Client: The target is Glutaredoxin-1, with this sequence: MFVVIFGRPGCPYCVRAVELSEKLTEQRDGFKFKYVDIHAEGISKADLEKTVGKPVETVPQIFVDEVHVGGYTEFEQYVRSNNLLG

The starting binder is: GLSLKEKRKILLKVLKKNYKELKKHSIGKFDEAVKKSGDYSNYKKKKQEVYELIEIMMVAILRRVARQLGMSKKDAEEFVKMARRYMKKNQ

Predicted starting complex, target first:
Amino acid sequence: MFVVIFGRPGCPYCVRAVELSEKLTEQRDGFKFKYVDIHAEGISKADLEKTVGKPVETVPQIFVDEVHVGGYTEFEQYVRSNNLLG
Amino acid sequence: GLSLKEKRKILLKVLKKNYKELKKHSIGKFDEAVKKSGDYSNYKKKKQEVYELIEIMMVAILRRVARQLGMSKKDAEEFVKMARRYMKKNQ
């Protein structure tokens, strides 16, 4: 399972998404994630909106195995619903 | 509705336009940052990681447009396979 987190420095929900992903890395063999600073990578708001298919007002924007799941709240719900920590 | 051939033509235009734009934005920014910092350590590996991010974004775009066009999952994934080859050849 591979998670990509598009975010930026100083974003509290981005920090939480990384912390949850770090916990998943510790508990799940074969789990990997990548944090992407969208400013540092030259990813504009428009680039991200084309990727997710709708307006993007907030970070983080999170993908699981190349499928958009949403922000931190949706990612946490995905983890719970799929029992990834249990 | 549109034939499979017409749907594939639309997807090809989406691929070519958006891949060019994403490279301009992200690879351009990457090369600018490396030049500004003067830190060329692991340049090839780090640049390849940027292309991998672009590929993730492009595949998401193509799958979304294919779904909007009413393509079957099989036909959409066949196009995605070709698109990955196109992107690797056009780095």

Consultant: Every structure and change in binding described here is predicted, not measured.

Client: Is changing the binder's alanine 60 to phenylalanine an upgrade over the starting design?

Consultant: Yes, a large predicted upgrade, and it carries forward. On helix 2, Ala60 only grazes the target's Thr51 and Phe63. Phe60 rests against both, plus Val4, Phe6 and Glu66. Binder Ile56 loses contact with that glutamate, but the ring probably fills a largely hydrophobic hollow that a methyl group leaves empty.

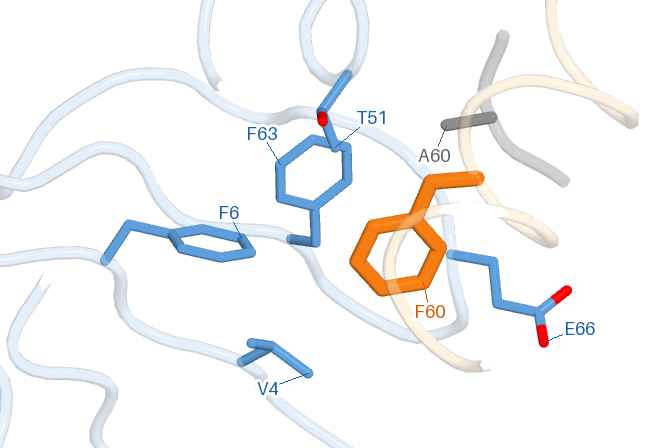
Alanine 60 to phenylalanine, with the old side chain gray, the new one orange, and target Val4, Phe6, Thr51, Phe63 and Glu66 blue. Only one of the repeated predictions is pictured each time, with dashes for its possible hydrogen bonds; the description keeps to bonds found in a majority of the models.

Client: What happens to affinity on changing histidine 25 to threonine?

Consultant: Predicted affinity holds steady, so His25 stays. Either side chain hydrogen-bonds from helix 1 to target Asp47. Threonine gives up histidine's packing there, and a few other contacts shift, apparently at little net cost.

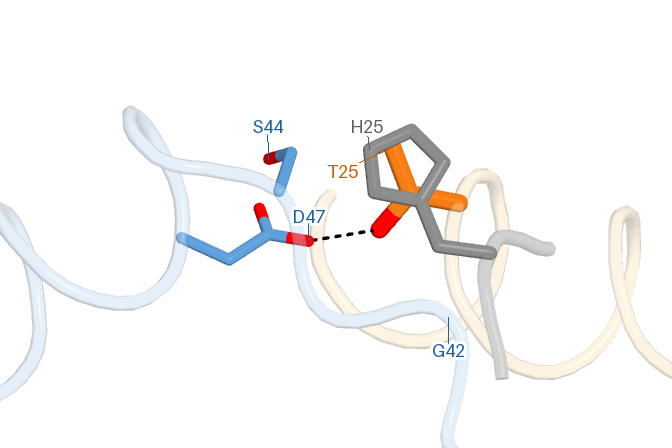
Histidine 25 to threonine, beside target Gly42, Ser44 and Asp47.

Client: How does combining histidine 25 to phenylalanine, leucine 53 to arginine and arginine 63 to glutamate rank against the best design so far?

Consultant: The variant is predicted to bind far more weakly, and cannot be placed reliably. Phe25 cannot keep the hydrogen bond to target Asp47, Arg53 brings charge toward target Val36, and Glu63 would face target Glu66 with a like charge instead of a salt bridge. Any could contribute.

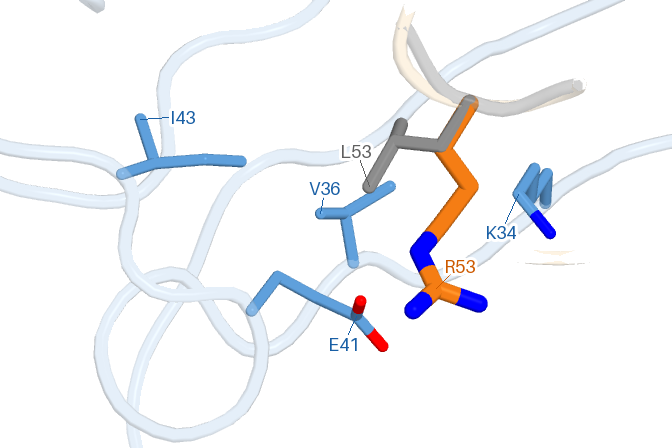
Leucine 53 to arginine, overlaid on the earlier pose, with target Lys34, Val36, Glu41 and Ile43.

Client: Is leucine 53 to alanine, on its own, an upgrade?

Consultant: No, it's a large predicted downgrade. From helix 2, Leu53 lies against the target's Lys34, Val36 and Glu41, while alanine reaches only Glu41. Binder Ile56 also loses target Phe2. Covering this strand surface seems to need leucine's hydrophobic bulk.

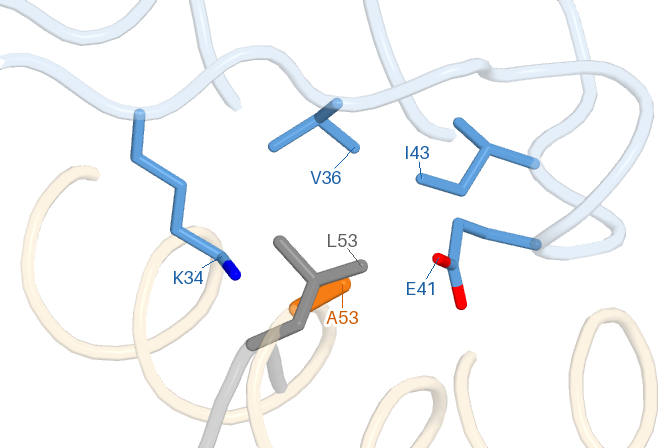
Leucine 53 to alanine, near target Lys34, Val36, Glu41 and Ile43.

Client: What happens with lysine 29 to asparagine, leucine 53 to glutamine and methionine 57 to isoleucine?

Consultant: Computed affinity falls sharply, with no dependable binding arrangement. Lys29 normally touches target Glu41 and Gly42, and Met57 spans target Phe6, Ile43, Asp47 and Thr51. A polar residue at 53 and a shorter, branched one at 57 may spoil the packing, though this trial cannot separate the three.

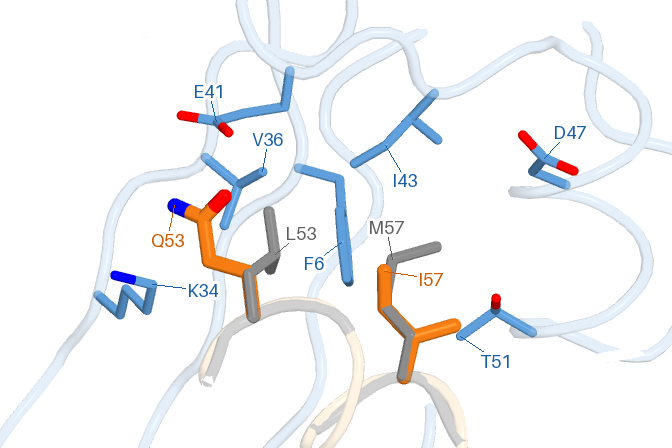
Methionine 57 to isoleucine and leucine 53 to glutamine, overlaid on the earlier pose, near target Phe6, Val36 and Ile43.

Client: Which binds more strongly, the best design so far or a variant changing phenylalanine 60 to aspartate?

Consultant: The design with Phe60, by a wide predicted margin. The variant has no convincing fit. Aspartate removes the ring and would put a charge, costly to bury, beside the target's Val4, Phe6 and Phe63, with acidic Glu66 nearby.

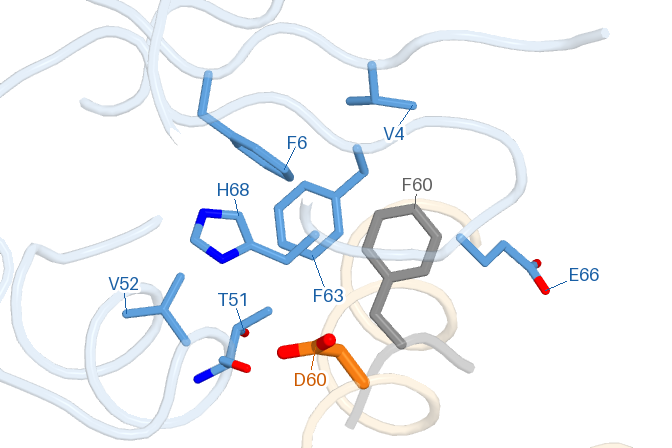
Phenylalanine 60 to aspartate, among target Val4, Phe6, Phe63 and Glu66.

Client: Is the combination of serine 26 to lysine, leucine 53 to isoleucine and methionine 57 to glycine an upgrade?

Consultant: No, it's a steep predicted downgrade, and its placement is uncertain. Glycine deletes methionine's packing side chain and tends to destabilize helices. Ser26's hydrogen bond to the backbone of target Glu41 and Leu53's fit are also at stake, so the blame may be shared.

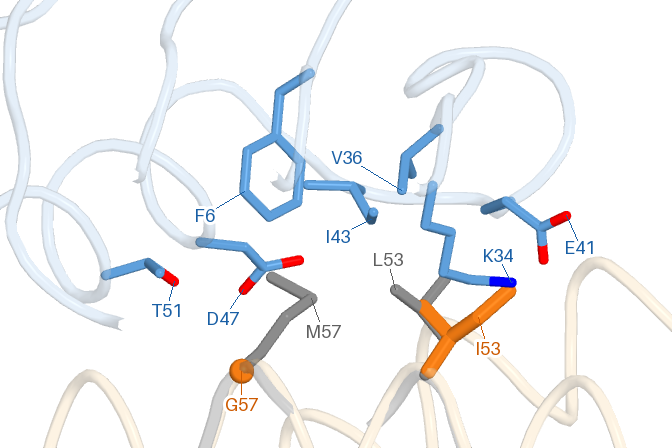
Methionine 57 to glycine and leucine 53 to isoleucine, overlaid on the earlier pose, near target Phe6, Val36 and Ile43.

Client: What do glutamate 21 to lysine, phenylalanine 60 to methionine and isoleucine 61 to valine do to affinity?

Consultant: Predicted affinity drops heavily, leaving no trustworthy structure. Lys21 would turn a salt bridge with target Lys50 into repulsion. The other substitutions remove the ring at 60 and shorten a side chain lying against target Lys50 and Thr51, possibly compounding the loss.

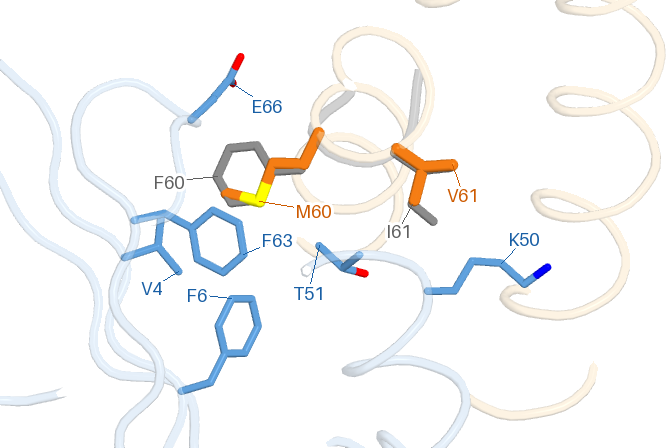
Phenylalanine 60 to methionine and isoleucine 61 to valine, with target Phe6, Lys50, Thr51 and Phe63.

Client: Rank a variant with leucine 53 to histidine, phenylalanine 60 to tyrosine and arginine 63 to isoleucine.

Consultant: The best design so far is expected to bind much more strongly. The variant's contacts cannot be assigned, but it adds polar groups at two hydrophobic positions and removes the charge that pairs with target Glu66. Their separate effects are unknown.

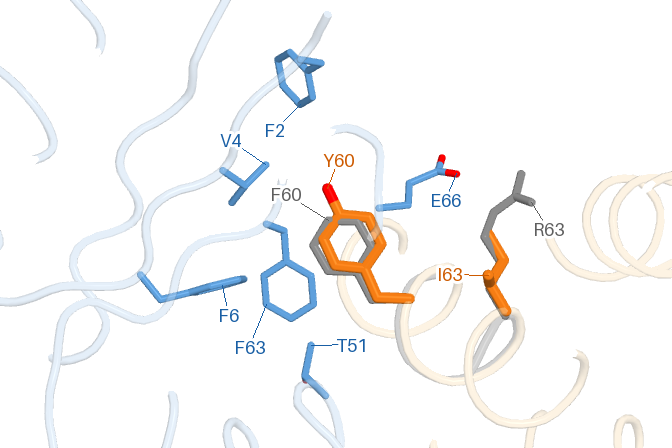
Phenylalanine 60 to tyrosine and arginine 63 to isoleucine, with target Phe2, Phe6, Phe63 and Glu66.

Client: Is histidine 25 to lysine an upgrade?

Consultant: No, it's a predicted downgrade. Lysine replaces histidine's hydrogen bond and packing at target Asp47 with a salt bridge. However, binder Leu22 loses contact with that aspartate, and binder Met57 with target Thr51. The lost packing may outweigh the charge pair.

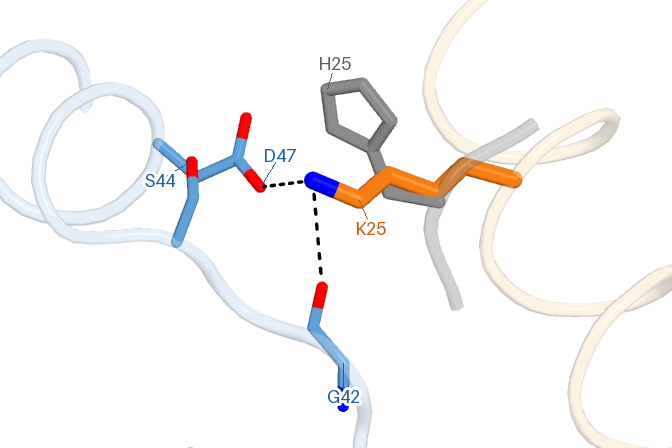
Histidine 25 to lysine, beside target Gly42, Ser44 and Asp47.

Client: What happens with lysine 29 to asparagine, alanine 33 to arginine and arginine 63 to alanine?

Consultant: Predicted affinity rises greatly, and all three carry forward. On helix 1, Asn29 trades lysine's packing for a hydrogen bond to the backbone of target Gly42. Arg33 bonds to the backbone of target Ala40, whereas alanine has no lasting contact. Ala63 gives up the salt bridge but still touches target Glu66, now joined by binder Val59. The new backbone bonds may secure helix 1, despite Ser26 losing its own, but no substitution is isolated.

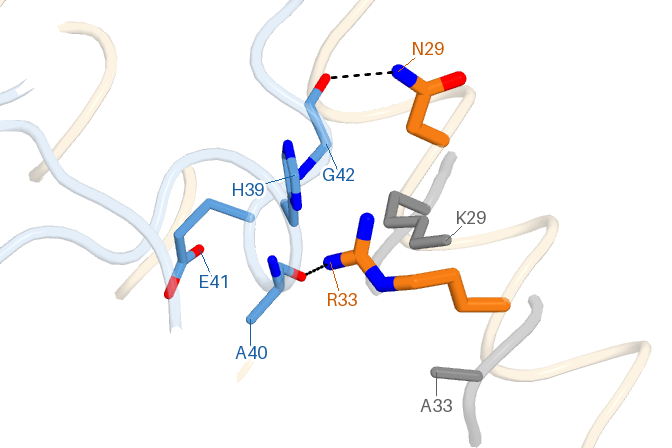
Lysine 29 to asparagine and alanine 33 to arginine, along target His39, Ala40, Glu41 and Gly42.

Client: Where does combining leucine 22 to arginine, isoleucine 56 to glutamine and isoleucine 61 to tryptophan rank?

Consultant: Far below the best design so far in predicted binding. Arg22 exchanges packing against target Asp47 for a like charge near Lys50. Gln56 leaves target Lys34, and Trp61 keeps target Lys50 but loses Thr51. Binder Glu21's salt bridge and the hydrogen bonds from His25 and Asn29 also vanish, suggesting that helix 1 is disturbed.

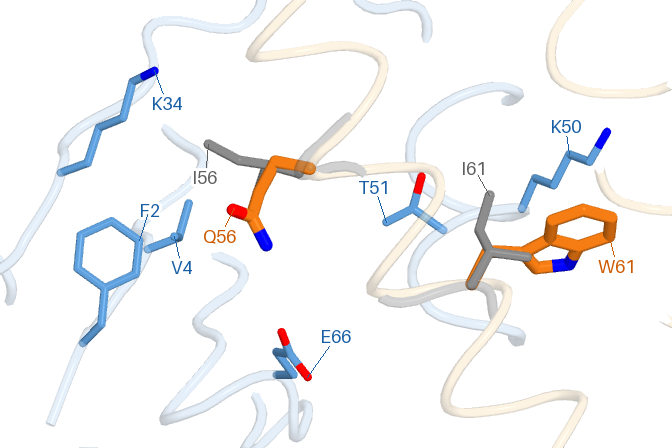
Isoleucine 61 to tryptophan and isoleucine 56 to glutamine, with target Phe2, Lys34, Lys50 and Thr51.

Client: Is arginine 64 to histidine an upgrade?

Consultant: No, it's a modelled downgrade. Arg64, on helix 2, hydrogen-bonds to the target's Lys50 backbone and lies along Val52 and Gly53. Histidine bonds and packs only at Gly53, and binder Asn29 loses its hydrogen bond. Arginine's longer reach probably suits this stretch.

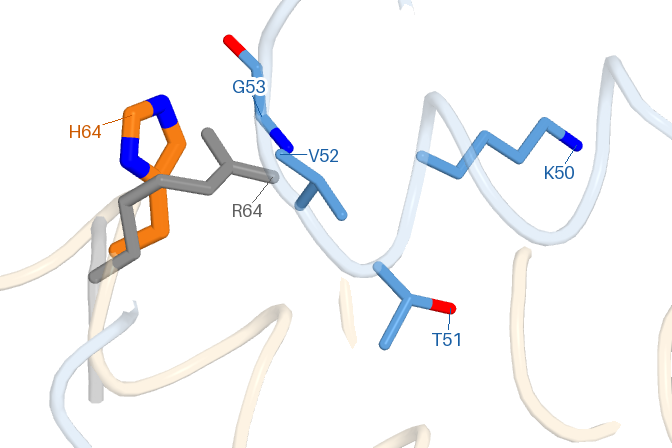
Arginine 64 to histidine, beside target Lys50, Thr51, Val52 and Gly53.

Client: How does affinity respond to histidine 25 to aspartate, serine 26 to leucine and asparagine 29 to lysine?

Consultant: It is predicted to rise, and all three are kept. Leu26 meets target Ile43, where Ser26 has no stable contact. Lys29 retains the backbone hydrogen bond to target Gly42 and adds packing there. Asp25 swaps a hydrogen bond for a like charge near target Asp47, so the added packing may be offsetting a penalty.

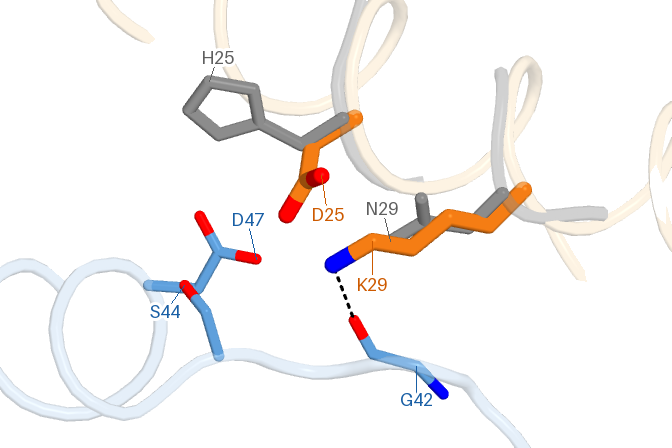
Histidine 25 to aspartate and asparagine 29 to lysine, with target Gly42, Ser44 and Asp47.

Client: Rank isoleucine 61 to aspartate against the best design so far.

Consultant: They look equivalent in predicted binding, so Ile61 stays. Aspartate still touches target Lys50 but loses Thr51, which gains a hydrogen bond with binder Met57's backbone. The neighboring lysine may make a negative charge tolerable here.

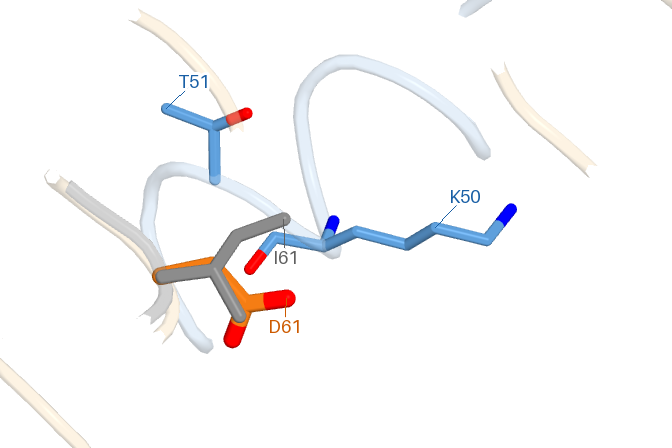
Isoleucine 61 to aspartate, beside target Lys50 and Thr51.

Client: Is combining asparagine 18 to aspartate, aspartate 25 to serine and phenylalanine 60 to leucine an upgrade?

Consultant: No, it's a predicted sideways move, and none is kept. Asp18 turns a glancing contact with target Lys50 into a salt bridge, and Ser25 replaces the like-charge pairing at target Asp47 with a hydrogen bond. Leu60 keeps the ring's target partners except Val4, while binder Met57 loses target Asp47 and Thr51. Polar gains may balance packing losses.

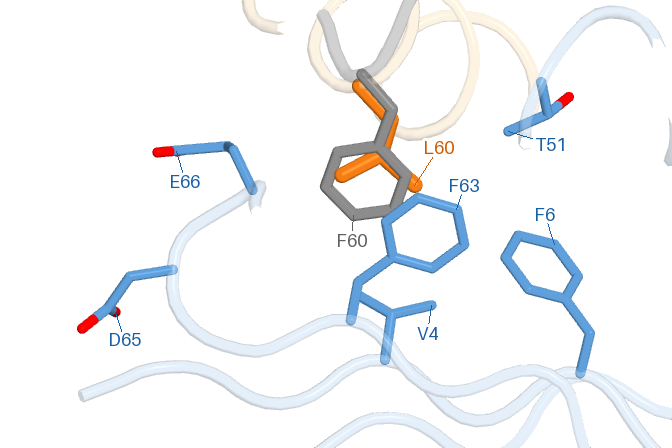
Phenylalanine 60 to leucine, among target Val4, Phe6, Thr51, Phe63 and Glu66.

Client: What happens with methionine 57 to valine, phenylalanine 60 to isoleucine and arginine 67 to tyrosine?

Consultant: Computed affinity falls steeply. Val57 no longer reaches target Ile43 or Asp47, Ile60 misses target Val4 and Phe6, and Tyr67 loses arginine's faint contact with target Glu66 and Val67. Valine and isoleucine are both hydrophobic, which suggests that reach and shape matter too.

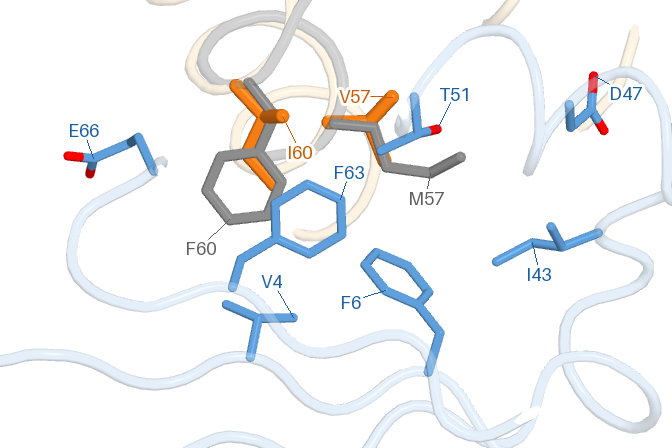
Phenylalanine 60 to isoleucine and methionine 57 to valine, with target Val4, Phe6, Ile43 and Asp47.

Client: Which binds more strongly, the best design so far or a variant changing isoleucine 61 to leucine?

Consultant: Neither; the predictions look equivalent, and Ile61 remains. Like aspartate, leucine keeps target Lys50 and loses Thr51, which again bonds to binder Met57's backbone. This position seems fairly forgiving.

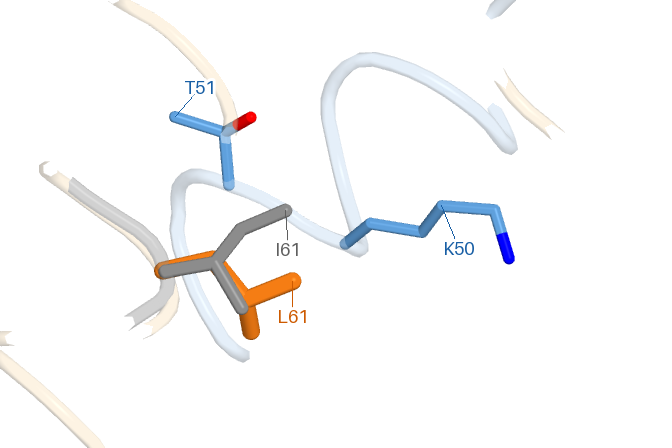
Isoleucine 61 to leucine, beside target Lys50 and Thr51.

Client: Which design is best overall?

Consultant: The one carrying Asp25, Leu26, Arg33, Phe60 and Ala63, with position 29 back at its starting lysine. It is predicted to bind far better than the start, with a confidently modelled interface.

Its sequence is: GLSLKEKRKILLKVLKKNYKELKKDLIGKFDERVKKSGDYSNYKKKKQEVYELIEIMMVFILARVARQLGMSKKDAEEFVKMARRYMKKNQ

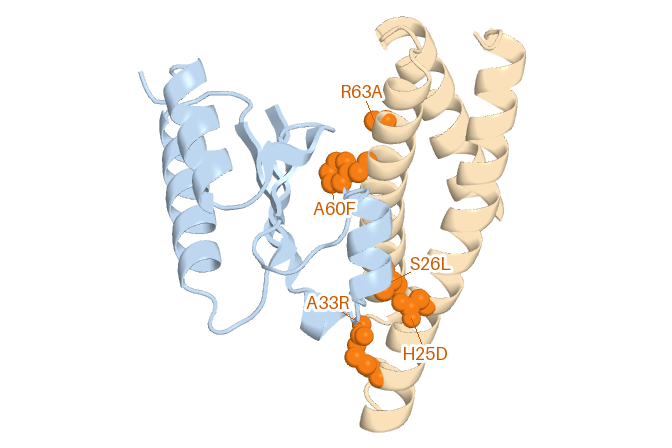
The whole final complex, target pale blue and binder pale orange, with side chains that differ from the start as orange spheres.

Client: What does this target want from a binder?

Consultant: The predictions favor a hydrophobic face on helix 2. The clearest evidence supports Phe60 against target Val4, Phe6 and Phe63, and Leu53 against target Val36. Long, flexible Met57 appears to belong with them, though it changes only alongside other substitutions. Arg64 is preferred over histidine for reaching the target backbone.

On helix 1, the favored combination has Glu21 pairing with target Lys50, Leu22 and Leu26 supplying packing, and Lys29 and Arg33 donating hydrogen bonds to the backbone of target Gly42 and Ala40. Binder positions 25 and 61 allow some variety, and 63 can do without its salt bridge.

The predictions disfavor alanine or aspartate at 60, alanine at 53 and lysine at 25. Less directly, they argue against shortening Met57 or placing positive charges beside target Lys50.